# Designing a nanobody against a winged helix-turn-helix regulator

The target is a winged helix-turn-helix transcriptional regulator from an Armatimonadota bacterium.

Target sequence (possibly one domain of the protein): MNTETVERVASLFGALSNPTRILIVREIIKEPLNVTAVTERLQIGQSSASQHLAVLERVGLIKVTRSGTSRIYEVRGPRVAKMVDTAEEFCIVHGLRGVPDATEMPEDV

Starting nanobody and initial baseline (both chains numbered sequentially): EVQLVESGGGVVQPGGSLRLSCVASRILSSDSLMAWYRQTPGNQRDWLATIVGDSLKFYADSVKGRFTVSRDNAKNTVYLQMNSLRPEDTALYYCRDNDRGYWGQGTLVTVSS

Predicted starting complex, target first:
């Protein structure tokens, strides 16, 4: 992996190093959303939602389509969902904190 | 209070077409995010299509090419044109005003031979 690719991957994970941004990505995986819908679903302020969306868009996890004054966000592609799902499964399987109900992971015996 | 009323559901043969309507009780913003969903018994609601304004449209892969969303702001109405219907399209169909979080009560579509 060359230096440029390493830096791009690091930026990608930097965008996902925030719990709010993970939750935003999960909502957008379900369907395209605008800023108003994100604020409603996450119960966060519009300025905060806009800033998080800009970070996610800058690294290429989500893309924006403009219609008048509206900005509609959708995930860049199916690999975004796969990436987040894999990270969640890793945390569950290996007992990392992120899902409090460990009784749903009967893997280790 | 905003109410959304879906209509146009019914029984249709496979390969057939239906047009669903969603009428809002108040004027929809021209840039409101209006969406269609469907639900089968025992399952969560699945997103199908979204329209923003009168021309920006998004579709779930399962319906792309068969369903078309549109709106008529003069009638305060959003439409879902459903073509090439299949038995798996049998569901209760909902519209939603995603800017305000309101749901309609749904209209039943049954596709059976």
């Amino acid at each position: 992996m060359n230096t440029e690719t390493v830096e791009r991957v690091a930026s990608l994970f930097g965008a996902l190093s925030n719990p709010t941004r993970i939750l935003i990505v999960r909502e957008i995986i379900k369907e395209p959303l605008n800023v108003t819908a994100v604020t409603e679903r996450l119960q966060i302020g519009q300025s905060s939602a806009s800033q998080h969306l800009a970070v996610l868009e800058r690294v290429g996890l989500i893309k924006v389509t403009r219609s008048g004054t509206s900005r509609i966000y959708e995930v860049r592609g199916p690999r975004v969902a796969k990436m987040v799902d894999t990270a969640e499964e890793f945390c569950i399987v290996h007992g990392l904190r992120g899902v409090p109900d460990a009784t749903e992971m009967p893997e280790d015996v | 209070e905003v109410q959304l009323v879906e209509s146009g559901g019914g029984v249709v043969q496979p390969g057939g077409s239906l047009r669903l309507s969603c009428v809002a009780s108040r004027i929809l913003s021209s840039d409101s995010l209006m969406a269609w969903y469907r639900q089968t018994p025992g399952n969560q609601r699945d997103w199908l299509a979204t329209i923003v304004g009168d021309s920006l449209k998004f579709y779930a892969d399962s319906v792309k090419g068969r369903f078309t969303v549109s709106r008529d702001n003069a009638k305060n109405t959003v439409y879902l044109q459903m073509n090439s219907l299949r038995p798996e399209d049998t569901a209760l169909y909902y519209c939603r005003d995603n800017d305000r979080g309101y749901w309609g009560q749904g209209t039943l579509v049954t596709v059976s031979s």

All structures and binding effects here are computed predictions, not measurements.

## CDR3 and the target's helical edge

What does N98D+G101T in the binder's CDR3 do?

Result: The variant is much less likely to bind, by the model, and has no reliable pose. Binder N98 hydrogen-bonds to target E31, while G101 only grazes target E40. Aspartate may be repelled by E31, though the threonine could also contribute.

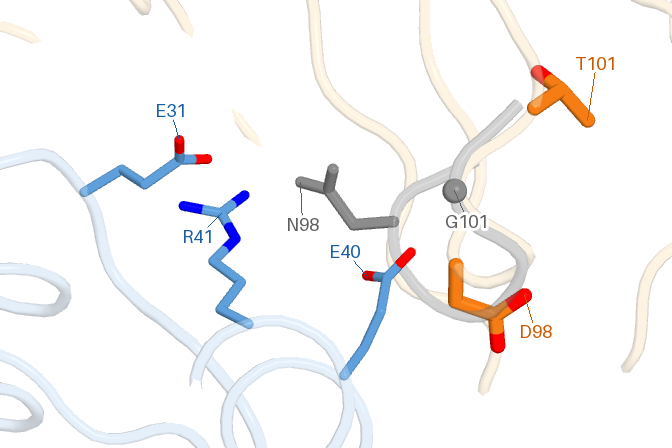
N98D+G101T on the baseline's pose near target E31, E40 and R41, with old side chains gray, new ones orange and target residues blue. Dashes in these pictures mark polar contacts in a single prediction; a bond that most other predictions lack is treated as absent in the text.

How does R100H+G101Q, further along CDR3, compare?

Result: Predicted binding is essentially unchanged, and the baseline stays. Neither arginine nor histidine at 100 holds a lasting contact, and Q101 brushes target E40 as glycine does. Both positions seem peripheral.

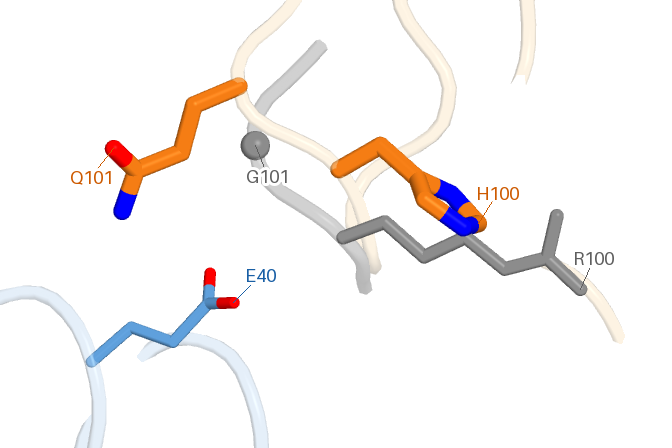
R100H+G101Q beside target E40.

## Contacts across the three CDRs

What follows from L33Y+F58R, in CDR1 and CDR2?

Result: The pair is predicted to impair binding severely, leaving the complex uncertain. Binder L33 rests against target L33 and N34, and binder F58 against target P32, I72 and E74. Added bulk or charge may disrupt this largely nonpolar patch.

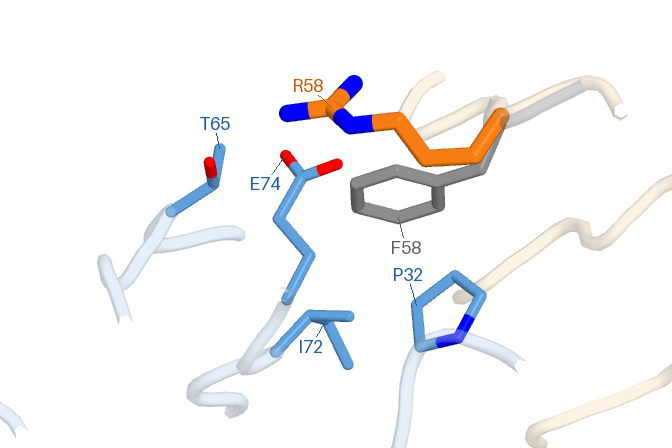
F58R on the baseline's pose, with target P32, T65, I72 and E74.

What about R96P in CDR3?

Result: By the model, this variant is far less likely to bind, and no dependable pose emerges. Binder R96 lies near the like-charged target R41, so those contacts do not explain the loss. Proline may distort the base of the loop.

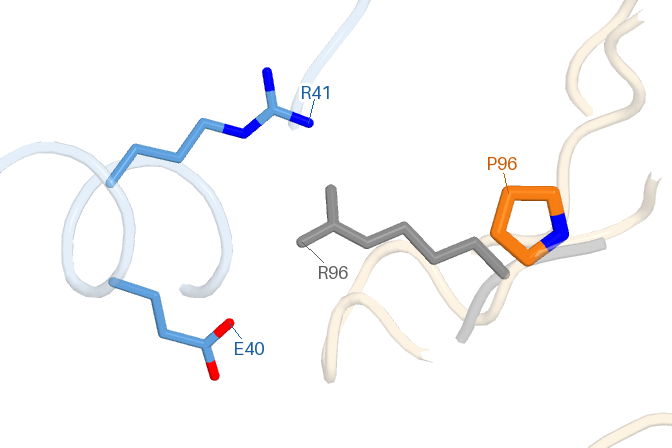
R96P near target E40 and R41.

How does L56I+R100S fare?

Result: The variant is about as likely to bind as the baseline, by the model, and is not kept. In CDR2, L56 lies against target T65 and S67, which isoleucine only skims. S100 adds just a faint touch on target E40.

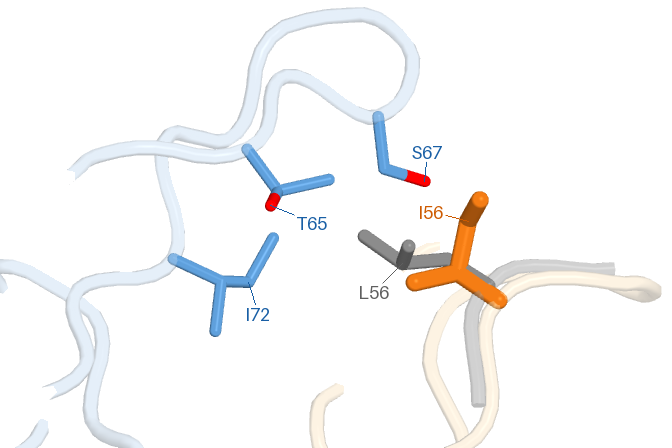
L56I with target T65, S67 and I72.

What is the effect of L33G?

Result: Binding is predicted to be greatly impaired, with no clear placement of the nanobody. Glycine removes the side chain that meets target L33 and N34, suggesting that this packing matters, although added backbone flexibility could also hurt.

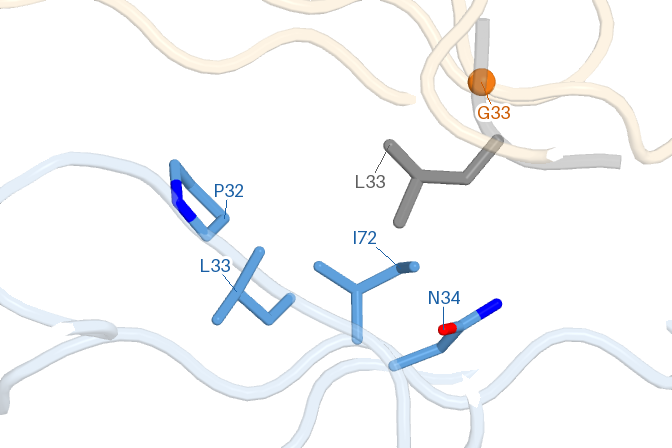
L33G among target P32, L33, N34 and I72.

What happens with N98S+D99E in CDR3?

Result: The pair is predicted to improve binding and becomes the baseline. S98 keeps the hydrogen bond to target E31 and adds a backbone-mediated one with target R41. E99 retains aspartate's bond to target N34 and also reaches target T36. Binder R96 gains a salt bridge to target E31, while binder D31 loses its hydrogen bond to target T69. The loop seems to fit more closely, but neither replacement can be credited alone.

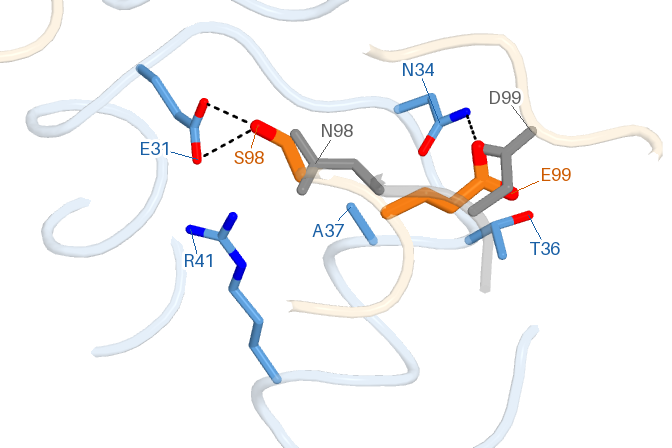
N98S+D99E with target E31, N34, T36, A37 and R41.

Where does V52L+S98Y lead?

Result: The model finds this variant much less likely to bind and cannot settle on a pose. V52 in CDR2 contacts target I72, and S98 bonds to target E31 and R41. Both replacements are larger, so crowding is plausible, especially from tyrosine.

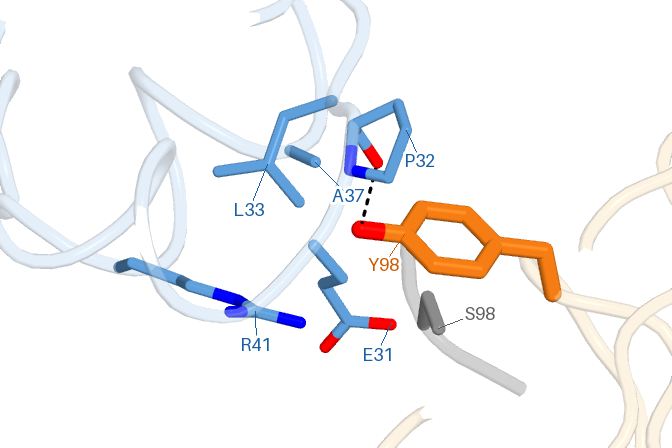
S98Y with target E31, P32, L33, A37 and R41.

What do the similar side chains of F58Y+R96K do?

Result: They are predicted to impair binding sharply, and the pose becomes unreliable. Tyrosine adds a hydroxyl where F58 meets target P32, I72 and E74. Lysine stays positive but may not reproduce arginine's salt bridge to target E31. Either could be responsible.

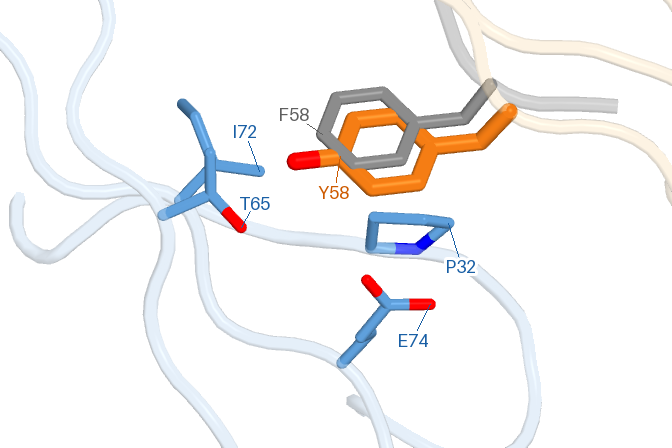
F58Y with target P32, T65, I72 and E74.

## Around the target's E31–N34 loop

How does L33F affect the binder?

Result: It is far less likely to bind, by the model, with no trustworthy pose. Binder L33 sits against target L33 in this baseline. Phenylalanine is also hydrophobic, so its size or flat shape is the probable obstacle.

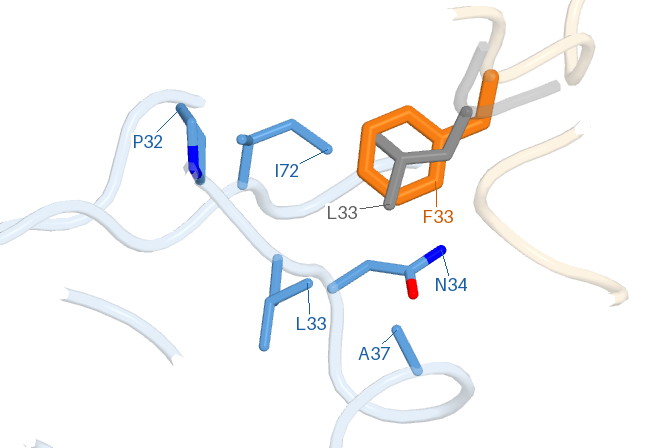
L33F near target P32, L33, N34, A37 and I72.

And L33W+E99R?

Result: A large impairment of binding is predicted, and the arrangement is unresolved. Tryptophan puts a still bigger ring beside target L33, while arginine reverses the charge facing target N34 and T36. Given L33F, the ring alone might suffice.

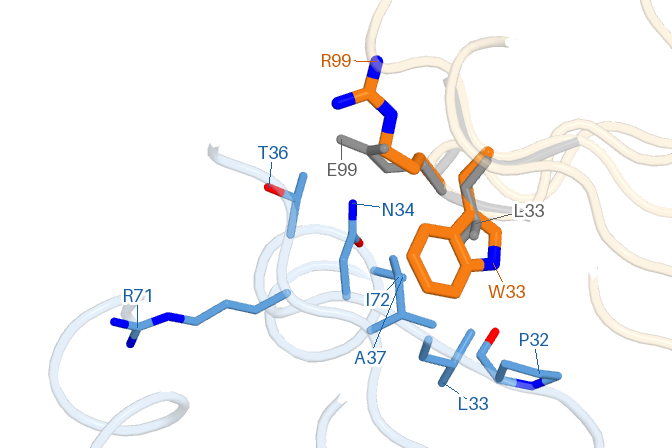
L33W+E99R on the baseline's pose, with target P32, L33, N34, T36, A37, R71 and I72.

What does T50W in CDR2 change?

Result: The model rates binding as much less likely and offers no firm pose. Binder T50 only lightly meets target E31 and P32, but a light contact need not mean room for tryptophan.

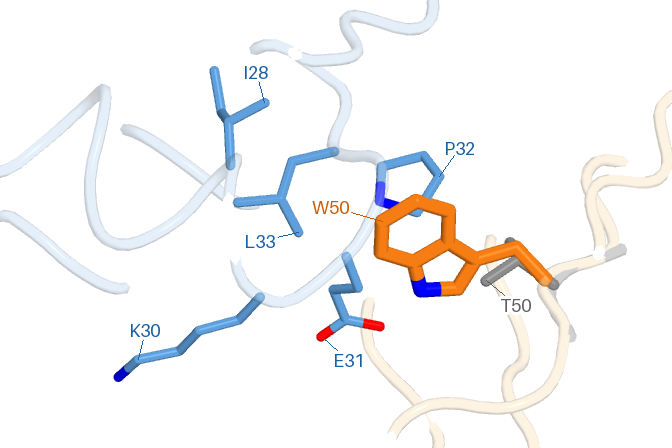
T50W on the baseline's pose, near target I28, K30, E31, P32 and L33.

What comes of F58P+S98T?

Result: This variant is predicted to impair binding heavily, with no convincing complex. Proline removes the ring covering target P32, I72 and E74 and constrains the backbone. Threonine adds a methyl group near target E31 and R41. Their effects cannot be separated here.

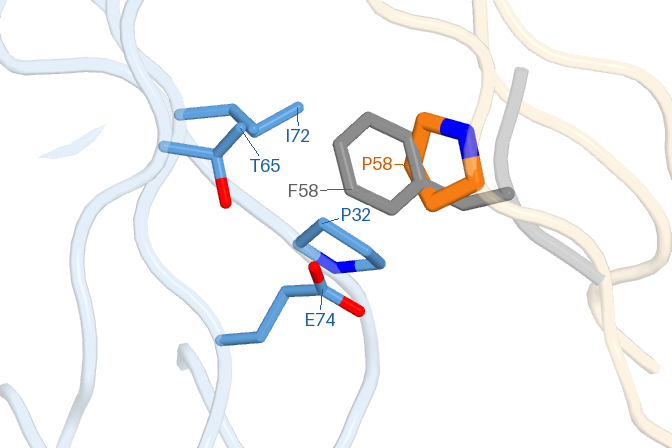
F58P with target P32, T65, I72 and E74.

## CDR2 and the tip of CDR3

How does V52S+G53A in CDR2 compare with the baseline?

Result: The variant is more likely to bind, by the model, and is carried forward. S52 preserves valine's contact with target I72 and adds a hydrogen bond to target S70. A53 brushes S70, where glycine has no stable contact. Elsewhere, binder D31 gains a backbone hydrogen bond with target N34, binder T50 settles against target P32, and binder D54 bonds to the backbone of target T69. The pair may help CDR2 seat against the target.

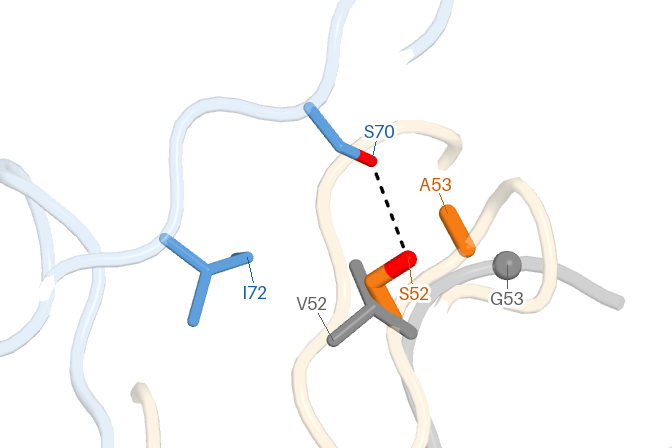
V52S+G53A beside target S70 and I72.

What is the outcome of S52V+E99D?

Result: Binding is predicted to be strongly impaired, and no pose is well supported. Valine lacks the hydroxyl that bonds to target S70, and aspartate may fall short of target T36, which E99 touches. Yet both residues occur in the starting design, so their effect probably depends on the surrounding replacements.

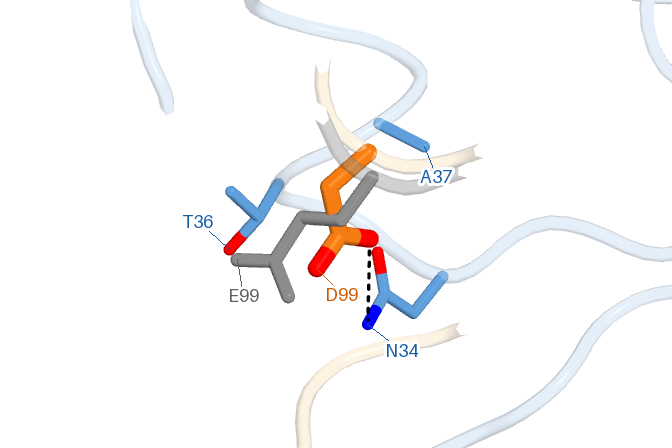
E99D with target N34, T36 and A37.

What does E99N do on its own?

Result: It is predicted to improve binding and joins the baseline. By this stage E99 touches target T36 but no longer bonds to target N34; N99 does both. Binder D31 gains a hydrogen bond to target T36 and binder L33 regains contact with target N34, although binder D54 loses a bond to the backbone of target S70. A short, neutral amide that can both donate and accept hydrogen bonds appears to suit this site.

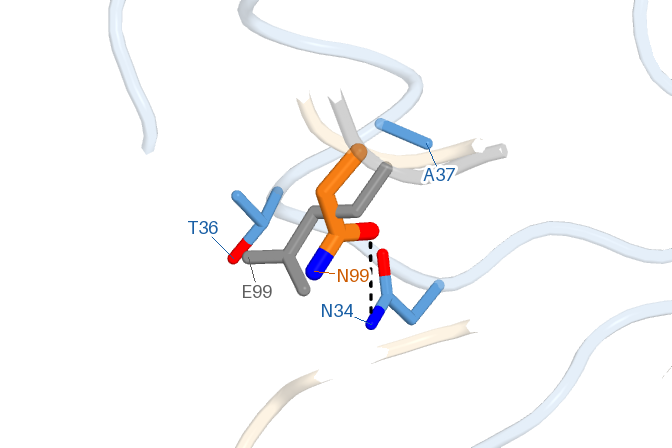
E99N with target N34, T36 and A37.

How about S52L+N99S?

Result: By the model, the variant is much less likely to bind. L52 extends serine's contact with target I72 to target S70, while S99 still touches target T36 but loses the bond to target N34. Binder S55 gains a hydrogen bond to target S67, but binder D54 loses its contacts with target S67 and S70, and binder L56 leaves target T65. Leucine may displace CDR2 while serine loosens CDR3.

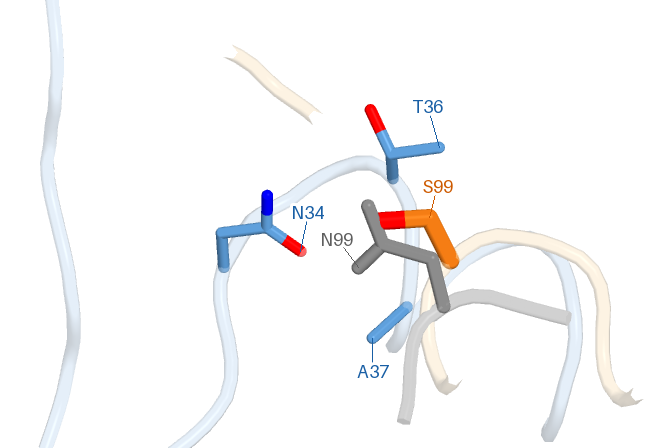
N99S with target N34, T36 and A37.

What results from L56F+S98T?

Result: The pair is predicted to impair binding, so the baseline stands. F56 contacts target T65 and S67 as leucine does. T98 loses serine's bonds to target E31 and R41 and only grazes that area. Binder S52 trades contact with target I72 for a bond to target S67, binder D54 switches its bond from target S70 to the backbone of target G68, and binder L33 picks up target I72. The lost bonds at 98 are a plausible cause, but F56 may contribute.

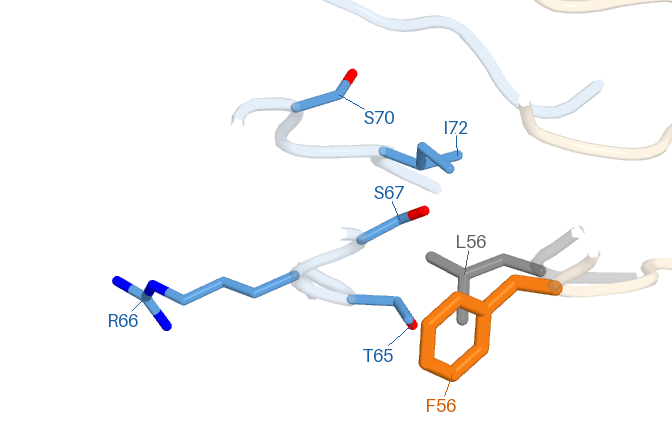
L56F with target T65, R66, S67, S70 and I72.

## What this target wants

The best design carries V52S+G53A+N98S+D99N. By the model, it is much more likely to bind than the starting nanobody, and its interface is predicted with confidence.

Final sequence: EVQLVESGGGVVQPGGSLRLSCVASRILSSDSLMAWYRQTPGNQRDWLATISADSLKFYADSVKGRFTVSRDNAKNTVYLQMNSLRPEDTALYYCRDSNRGYWGQGTLVTVSS

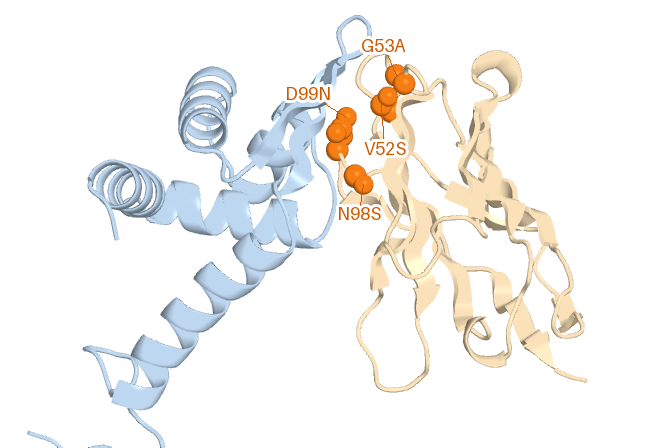
The final complex, with the target pale blue, the binder pale orange and side chains that differ from the start as orange spheres.

The predictions favor a closely fitted nonpolar center: leucine at binder 33 against target L33 and N34, and phenylalanine at binder 58 over target P32, T65, I72 and E74, although 58 is only ever changed alongside another position. Binder framework residues Y37 and W47, never varied, contact target E31, with W47 and T50 also meeting target P32.

Around this center, they favor compact polar residues. In CDR3, S98 bonds to target E31 and R41, and N99 to target N34, while R96 supplies a salt bridge to target E31. Binder D31 bonds to target N34 and T36. In CDR2, the small S52 and A53 are favored together, with D54 bonding to target S70 and L56 lying against target T65 and S67. Binder positions 100 and 101 appear more tolerant.

The predictions argue against glycine or aromatic rings at binder 33, tryptophan at 50 and proline at 96. With less certainty, because the replacements come in pairs, they also discourage leucine at 52, replacing F58, and aspartate, threonine or tyrosine at 98.